# Substitutions in an antibody Fv against a Kp4 domain protein

The target is a killer toxin Kp4 domain-containing protein, and the sequence here may be just one domain of it.

Target sequence: MKPTTILTALALGLTTPLALAKNCNGSLHYCGRGLLNKGNYYDQIVTALSEKGQTVDDIHIHESLFYCKSNGDITFQSYCAAGCEGGGAGNSDYCG

Starting Fv: VH: EVTLKESGPALVKPTQTLTLTCTFSGFSLSTIGEVVGWIRQPPGKALEWLANIVNPDRKYYNPSLKNRLTISKDTSKNQVVLTMTNMDPVDTATYYCARLALDGKAVWGQGTMVTVSS VL: DIQMTQSPSSLSASVGDRVTITCLASEDIDFRLAWYQQKPGKAPKLLIYAASYLASGVPSRFSGSGSGTDYTLTISSLQPEDFATYYCQQFTPRSVTFGGGTKVEIK

Co-folded model of the target and the binder:
């Protein structure tokens, strides 16, 4: 019996998990809160904040605005001192 | 060092308009997302939010007092001004201005006591 | 319009006691919560921001916890200087709401 047959059946049953890890829509802006809900962005958010000299805490992780590049990677845009707000489905998030 | 200081009359008669000025230093309200707010506290009672002004020029008010309040700023003087119309003895309170923030940068003025009486 | 329900409204405690104060928000405020200490005749002093982070110079006996709608301030071992009134505050630029306060008195 080939292990590949078992893995193929399991992969067909779980078609969404890997897509969630880097599935922000290119050209949109996202709050850190929104990125955490979409996929495994925590380490990328921490790195982006650190590289821009930002404080790395829960408030800066959740309330900062990031740009989603076409490859699904993010870059830091700004910290939203007044809170980061969701733009709704298909729209960029924004600072309050 | 961030500081804020409230100034205005200590005594106001009923029906008069109160004008309070917040003069601050150590930050600029021209920075996007900076918030200055006004809060009052009647003697022995809880804190009550009155209004916020947010760069560039968004203004938000406590809904129960909205018709009586106006907030404005003079960025060149580092000042925020609050007016409150039709003052009543129940409006007797200490009035604070504050830099409000989600992070640890929030700072309050010392407050100014305003008494409303005949 | 977010409502903050703070409890208890007052409590009596002795030096060394563990004190717990709670705030319930009427909707999820996602860590947008601060705790303030106020002594008579003084402006409120920030203790905790973002639900759980100590403000500069605040002793480690103060801690904050919670998420969503339920938030808690804890003083692990009450000191004489901790007898004061405590307020929770949710903050957005559009709306600021304070809890009703908790007066912590000497027993």
């Amino acid at each position: 019996m080939k292990p590949t047959t078992i893995l193929t059946a399991l992969a067909l049953g779980l078609t969404t998990p890997l897509a969630l890890a880097k599935n922000c829509n290119g050209s949109l802006h996202y709050c850190g809160r929104g990125l955490l809900n979409k996929g495994n962005y925590y380490d990328q958010i921490v790195t982006a904040l650190s590289e821009k000299g930002q404080t790395v805490d829960d408030i800066h992780i959740h309330e900062s605005l990031f740009y989603c590049k076409s490859n699904g990677d993010i870059t830091f845009q700004s910290y939203c001192a007044a809170g980061c707000e969701g733009g709704g489905a298909g729209n960029s998030d924004y600072c309050g | 060092e961030v500081t804020l200081k409230e100034s205005g009359p200590a005594l106001v008669k009923p029906t008069q308009t109160l004008t309070l000025t917040c003069t601050f230093s150590g930050f600029s309200l021209s920075t996007i997302g900076e918030v200055v707010g006004w809060i009052r506290q009647p003697p022995g009672k809880a804190l009550e939010w009155l209004a916020n002004i947010v760069n560039p020029d968004r203004k938000y008010y406590n809904p129960s007092l909205k018709n009586r309040l106006t907030i404005s700023k003079d960025t060149s003087k580092n000042q925020v001004v609050l007016t409150m119309t039709n003052m009543d003895p129940v409006d007797t309170a200490t009035y604070y201005c504050a830099r409000l923030a989600l992070d640890g940068k929030a700072v309050w003025g010392q407050g100014t006591m305003v008494t409303v009486s005949s | 319009d977010i409502q903050m329900t703070q409890s208890p409204s007052s409590l009596s405690a002795s030096v060394g006691d563990r004190v717990t104060i709670t705030c319930l928000a009427s909707e999820d405020i996602d860590f947008r919560l601060a705790w303030y200490q106020q002594k008579p005749g003084k402006a409120p002093k920030l203790l905790i921001y973002a639900a759980s982070y100590l403000a500069s110079g605040v002793p480690s006996r103060f801690s904050g916890s919670g998420s969503g709608t339920d938030y808690t301030l804890t003083i692990s071992s009450l000191q004489p200087e901790d007898f004061a009134t405590y307020y929770c505050q949710q903050f957005t630029p559009r709306s600021v709401t304070f809890g009703g306060g908790t007066k912590v008195e000497i027993k």

The target's site combines helical residues (R33, D58, I59, H62, E63), strand residues S78 and Y79, and loops spanning C80 to E85 and Y94 to G96. Binder residues are marked HC (heavy chain) or LC (light chain), and unmarked residues are the target's. Numbering is sequential along each chain, not an antibody scheme.

Every structure and binding outcome here is computed, with nothing measured. Each design is compared with the parent sequence, meaning the best one so far.

## 1. LC F31→S

When LC F31→S is applied, predicted binding stays about the same. Neither side chain makes steady target contact from this CDR-L1 position. Elsewhere, HC D103 settles against I59 and LC R94 forms a salt bridge with E85, without a net benefit, so the parent sequence stays.

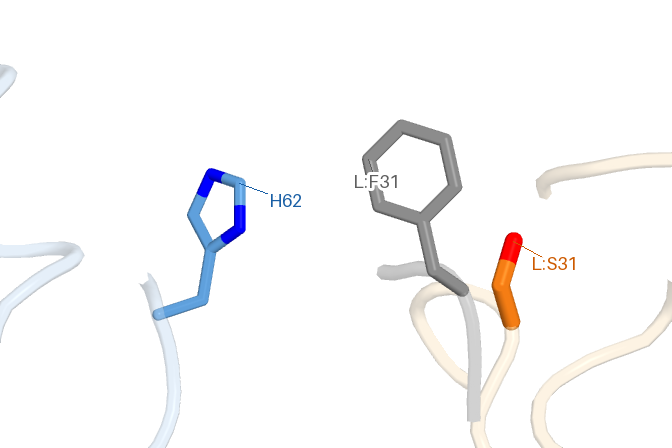
LC F31→S near target H62, with the old side chain gray, the new one orange and target residues blue. In every panel, a dashed line is a polar contact in that particular model; the text counts only contacts that most of the models share.

## 2. HC A101→E

With HC A101→E in place, the target is predicted to be engaged worse than by the parent sequence. This CDR-H3 alanine has no steady contact and the variant has no reliable pose, so contacts don't explain the loss. Alanine stays.

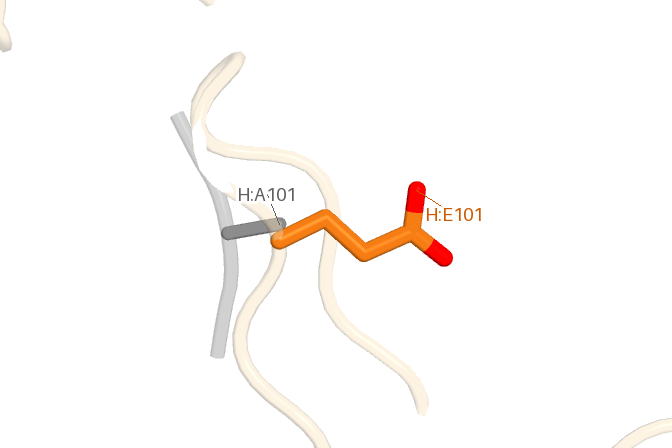
HC A101→E laid onto the parent's pose, with no target residue close enough to draw.

## 3. HC D103→N + LC R32→K

The HC D103→N + LC R32→K variant is predicted to bind the target worse. In the parent, HC D103 grazes I59, H60 and Y79, while LC R32 forms salt bridges with E63 and E85 and hydrogen bonds to the C84 backbone. The variant cannot be placed confidently and is dropped. Lysine keeps the charge but may not reproduce arginine's hydrogen bonding, though either substitution could be responsible.

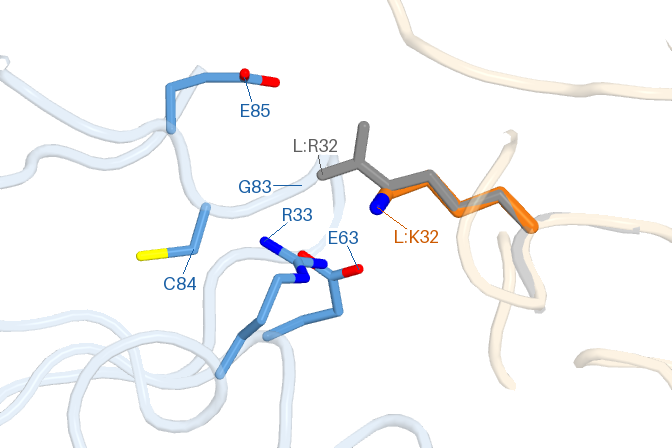
LC R32→K laid onto the parent's pose, near target R33, E63, C84 and E85.

## 4. HC R58→L + LC D30→W

The HC R58→L + LC D30→W variant, set against the parent sequence, is a weaker predicted binder. HC R58 in CDR-H2 only brushes G96, whereas LC D30 in CDR-L1 pairs with the charge of target R33. Two charged side chains become hydrophobic and no dependable pose emerges. Their effects can't be separated, and neither is kept.

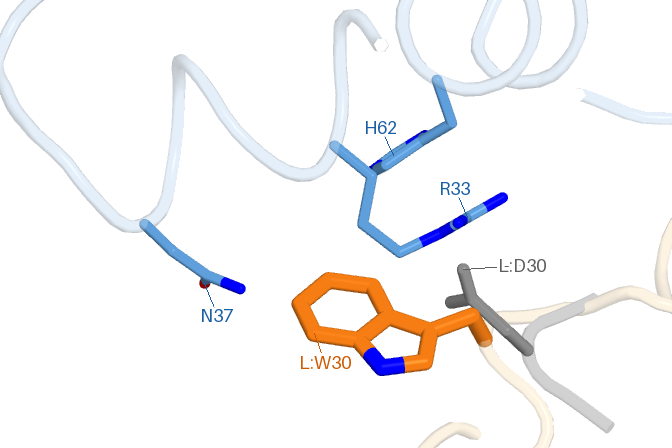
LC D30→W with target R33, N37 and H62.

## 5. HC L102→E

Due to HC L102→E, the modelled interaction is undermined. This CDR-H3 leucine rests against I59 and E63. The variant's pose is uncertain, but glutamate plausibly sacrifices hydrophobic packing while bringing a negative charge up to E63. Leucine stays.

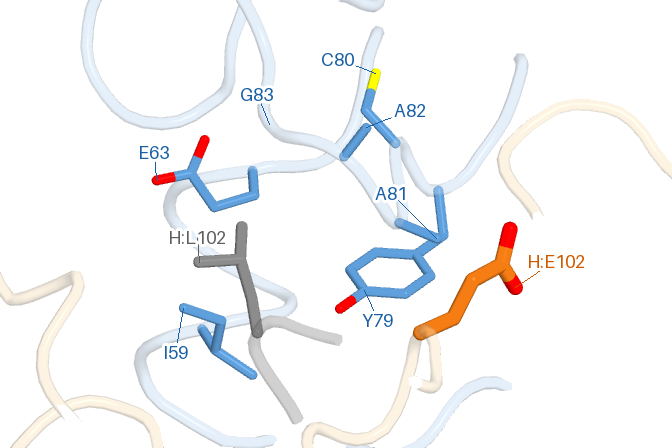
HC L102→E laid onto the parent's pose, among target I59, E63 and Y79 to G83.

## 6. HC V54→Y

When HC V54→Y is applied, contact with the target is expected to strengthen. Valine makes no steady contact from CDR-H2, but tyrosine reaches A82 and G96, small residues that likely leave a surface suited to a flat ring.

Elsewhere, HC I32 gains contact with C95 and LC R94 forms a salt bridge with E85. LC D30 is no longer near the like-charged E63, and LC P93 leaves A82. This becomes the parent sequence.

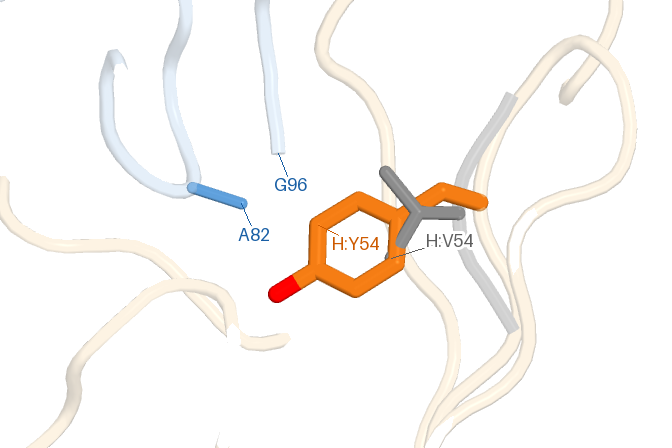
HC V54→Y with target A82 and G96, the old binder laid onto the new pose.

## 7. HC G33→I + LC R32→H

With HC G33→I + LC R32→H in place, predicted engagement is far worse than the parent's. HC G33 in CDR-H1 skims Y79 to A82 and C95, where a branched side chain may not fit. Histidine, shorter and mostly neutral, is unlikely to preserve the bonds from LC R32 to E63 and C84. Either could explain the lack of a reliable pose, and both are dropped.

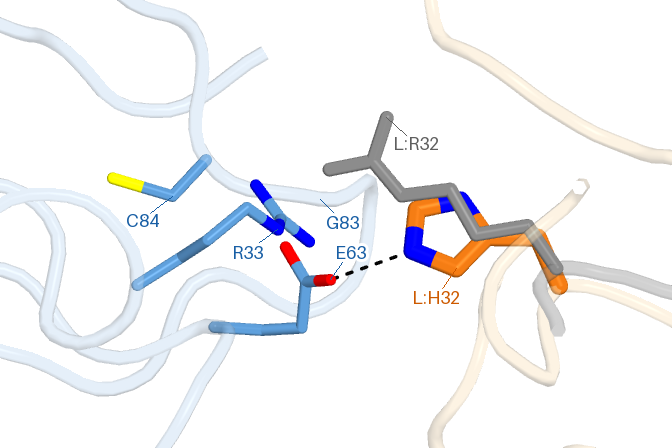
LC R32→H with target R33, E63, G83 and C84.

## 8. HC G33→D + HC D103→T

The HC G33→D + HC D103→T variant is predicted to bind far worse. In the current parent, HC D103 lies against I59 and Y79 and hydrogen bonds to the latter. Threonine may disrupt that fit, while aspartate adds bulk and charge at the glycine's close approach. The pair gives no trustworthy pose to apportion blame, and is discarded.

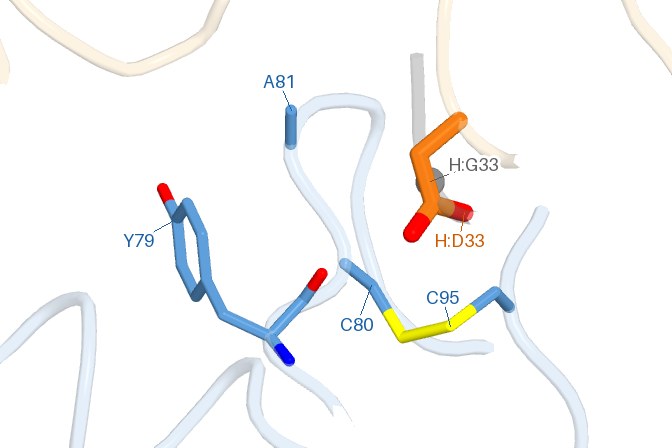
HC G33→D with target Y79, C80, A81 and C95.

## 9. HC D103→S

Set against the parent sequence, HC D103→S is expected to be a far weaker binder. This isolates the CDR-H3 aspartate, which stays. The variant has no convincing pose, but serine is shorter and uncharged, so it presumably cannot maintain both the Y79 hydrogen bond and the packing against I59 and Y79.

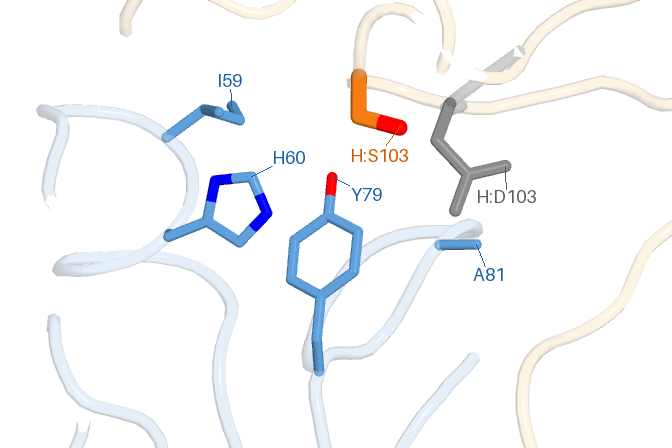
HC D103→S with target I59, H60, Y79 and A81.

## 10. HC G33→K

Due to HC G33→K, the predicted interaction is weakened. Where glycine skims Y79 to A82 and C95, lysine only grazes A81, and neighbouring HC I32 loses C95. Making room for a side chain seems to ease CDR-H1 away from the target. Glycine stays.

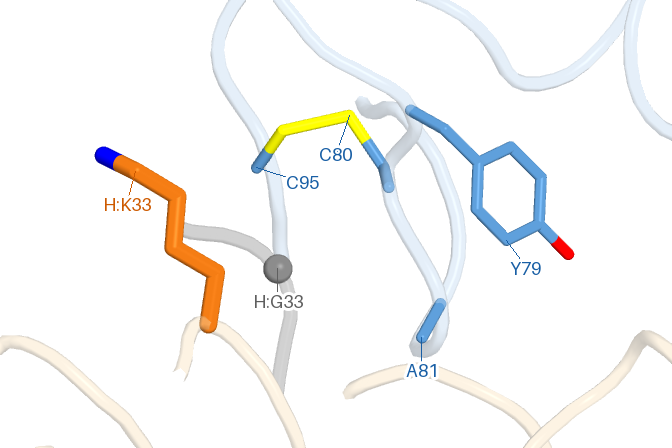
HC G33→K with target Y79, C80, A81 and C95.

## 11. HC G33→D + LC R32→N

When HC G33→D + LC R32→N is applied, binding is expected to weaken sharply. Asparagine cannot replace the salt bridge from LC R32 to E63, and aspartate may crowd the target around A81. With two changes and no reliable pose, neither cause is established. The parent is retained.

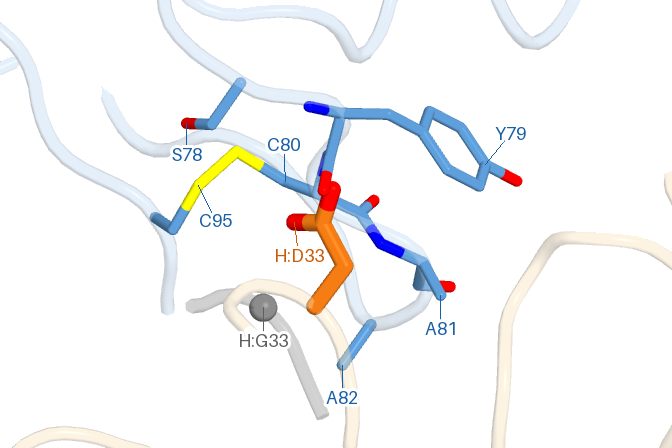
HC G33→D laid onto the parent's pose, beside target S78 to A82 and C95.

## 12. LC D30→N

With LC D30→N in place, the target is predicted to be engaged about as well as by the parent sequence. The salt bridge with target R33 gives way to a glancing contact, suggesting that this charge pair adds little overall. The parent is unchanged.

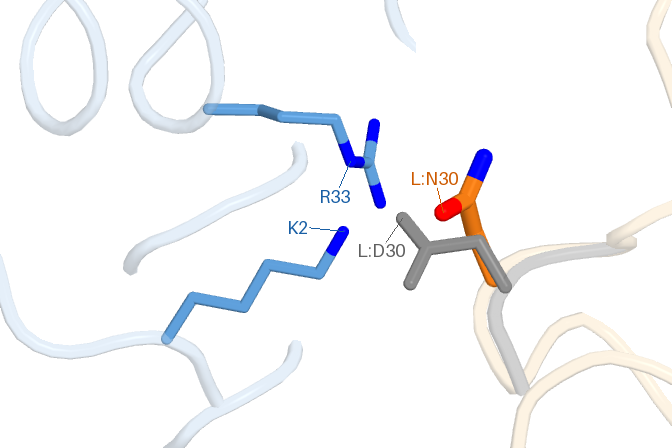
LC D30→N with target K2 and R33.

## 13. LC F91→L

The LC F91→L variant is predicted to bind the target better. Both residues sit against A82 from CDR-L3, so the contacts don't explain the gain. Leucine may simply fit more comfortably while remaining hydrophobic. It is carried forward.

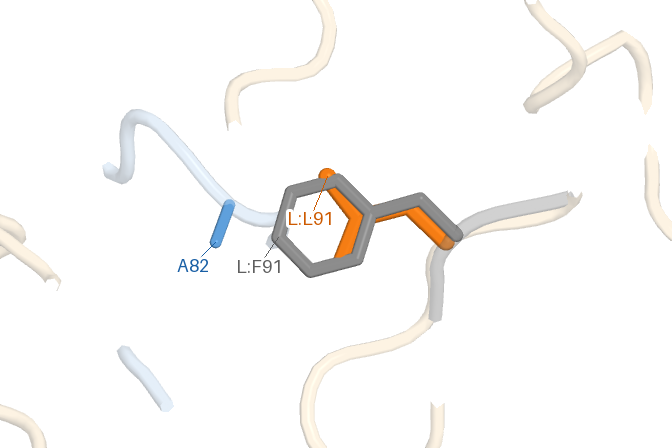
LC F91→L with target A82.

## 14. HC N55→I + LC R94→N

Compared with the parent sequence, HC N55→I + LC R94→N is a weaker predicted binder. LC R94 in CDR-L3 lies along E85, forms a salt bridge with it and hydrogen bonds to target Y94, while HC N55 just brushes C95. Neither replacement holds a steady contact, and HC I32 loses C95. The arginine looks like the larger loss, but it isn't tested alone. Both substitutions are dropped.

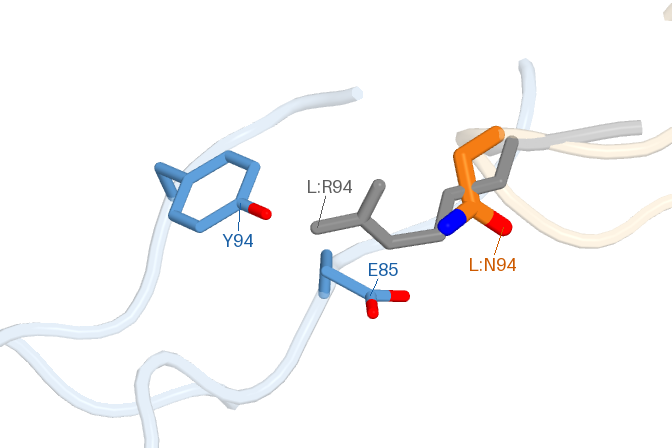
LC R94→N with target E85 and Y94.

## 15. HC I32→T + HC V35→G

Due to HC I32→T + HC V35→G, the modelled interaction is reinforced. Threonine keeps isoleucine's contacts with S78 and C95. Glycine gives up valine's contact with A82, and LC L91 loses A82 too, but HC G33 gains a backbone-to-backbone hydrogen bond with that residue.

Smaller side chains may let CDR-H1 settle into hydrogen bonding position. The credit belongs to the pair, and both enter the parent sequence.

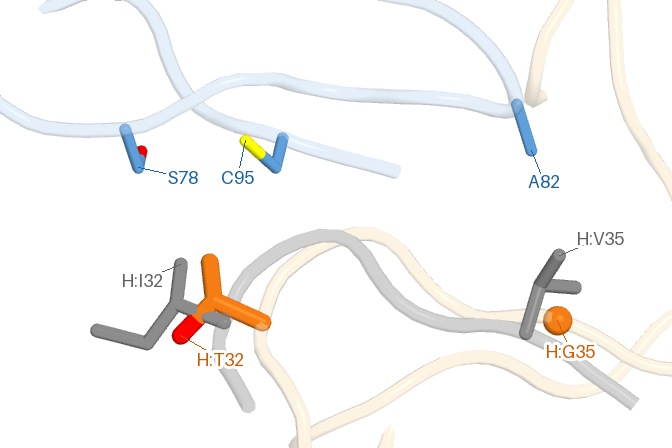
HC I32→T + HC V35→G with target S78, A82 and C95.

## 16. HC G33→D

When HC G33→D is applied alone, contact with the target is expected to weaken greatly. The glycine now hydrogen bonds to the A82 backbone, and the variant has no dependable pose. Lysine also hurts here, though less and in an earlier parent, so limited room is the likely common cause, perhaps compounded by burying a carboxylate. Glycine stays.

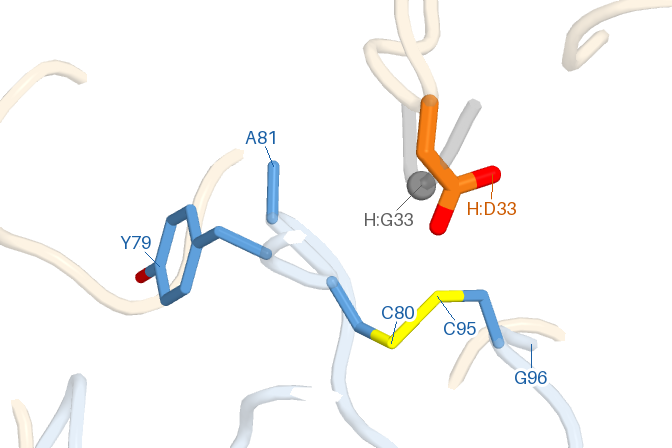
HC G33→D with target Y79, C80, A81, C95 and G96.

## 17. LC D30→Q

With LC D30→Q in place, computed binding roughly matches the parent's. Glutamine rests against target R33 without a salt bridge. As with asparagine, a neutral polar side chain seems sufficient but offers no advantage, so aspartate remains.

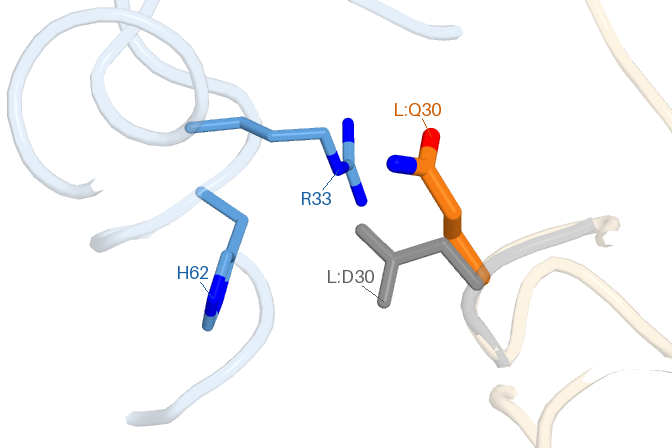
LC D30→Q with target R33 and H62.

## 18. HC P56→S

The HC P56→S variant is expected to bind the target better. Proline has no steady contact from CDR-H2, serine lightly touches C95 and G96, and HC Y60 loses a hydrogen bond to the G96 backbone. Those contacts hardly explain the gain, though releasing proline's backbone constraint might. Serine is kept.

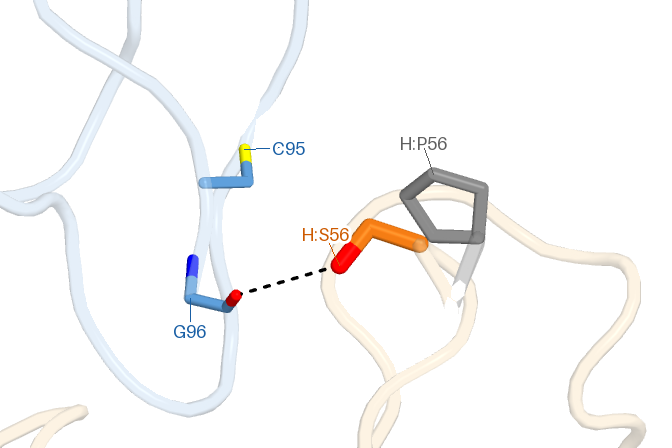
HC P56→S with target C95 and G96.

## What this target wants from a binder

Design 18 is the best overall, with a confidently modelled interface and far better predicted binding than the start. It carries HC I32→T + HC V35→G + HC V54→Y + HC P56→S + LC F91→L.

Final Fv: VH: EVTLKESGPALVKPTQTLTLTCTFSGFSLSTTGEGVGWIRQPPGKALEWLANIYNSDRKYYNPSLKNRLTISKDTSKNQVVLTMTNMDPVDTATYYCARLALDGKAVWGQGTMVTVSS VL: DIQMTQSPSSLSASVGDRVTITCLASEDIDFRLAWYQQKPGKAPKLLIYAASYLASGVPSRFSGSGSGTDYTLTISSLQPEDFATYYCQQLTPRSVTFGGGTKVEIK

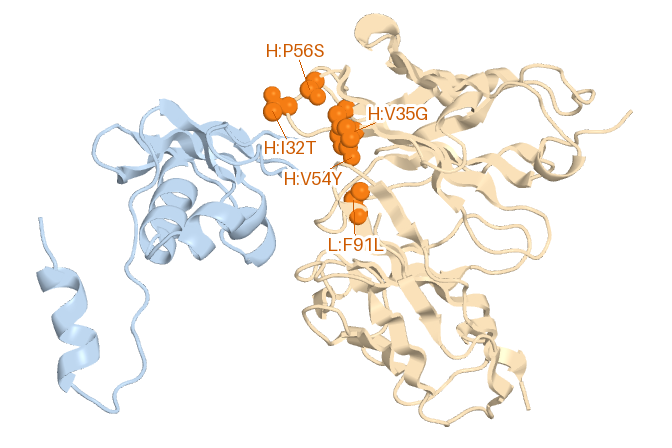
The final complex, with the target pale blue, the binder pale orange and side chains that differ from the start as orange spheres.

The predictions favor a close backbone fit to the target loop around A81 and A82, whose main chain hydrogen bonds to HC L102 and HC G33, respectively. They prefer glycine at HC 33, the smaller HC T32 and HC G35 together, and tyrosine at HC 54 to cover A82 and G96. Serine at HC 56 and leucine at LC 91 are also favored, for less clear reasons.

In CDR-H3, they favor hydrophobic leucine at HC 102 and aspartate at HC 103, hydrogen bonded to Y79. Arginines at LC 32 and LC 94 complement E63 and E85, although both were changed only in paired substitutions. LC 30, facing target R33, accepts aspartate, asparagine or glutamine.

The predictions argue against adding a side chain at HC 33, placing glutamate at HC 101 or HC 102, and trimming HC D103 to serine.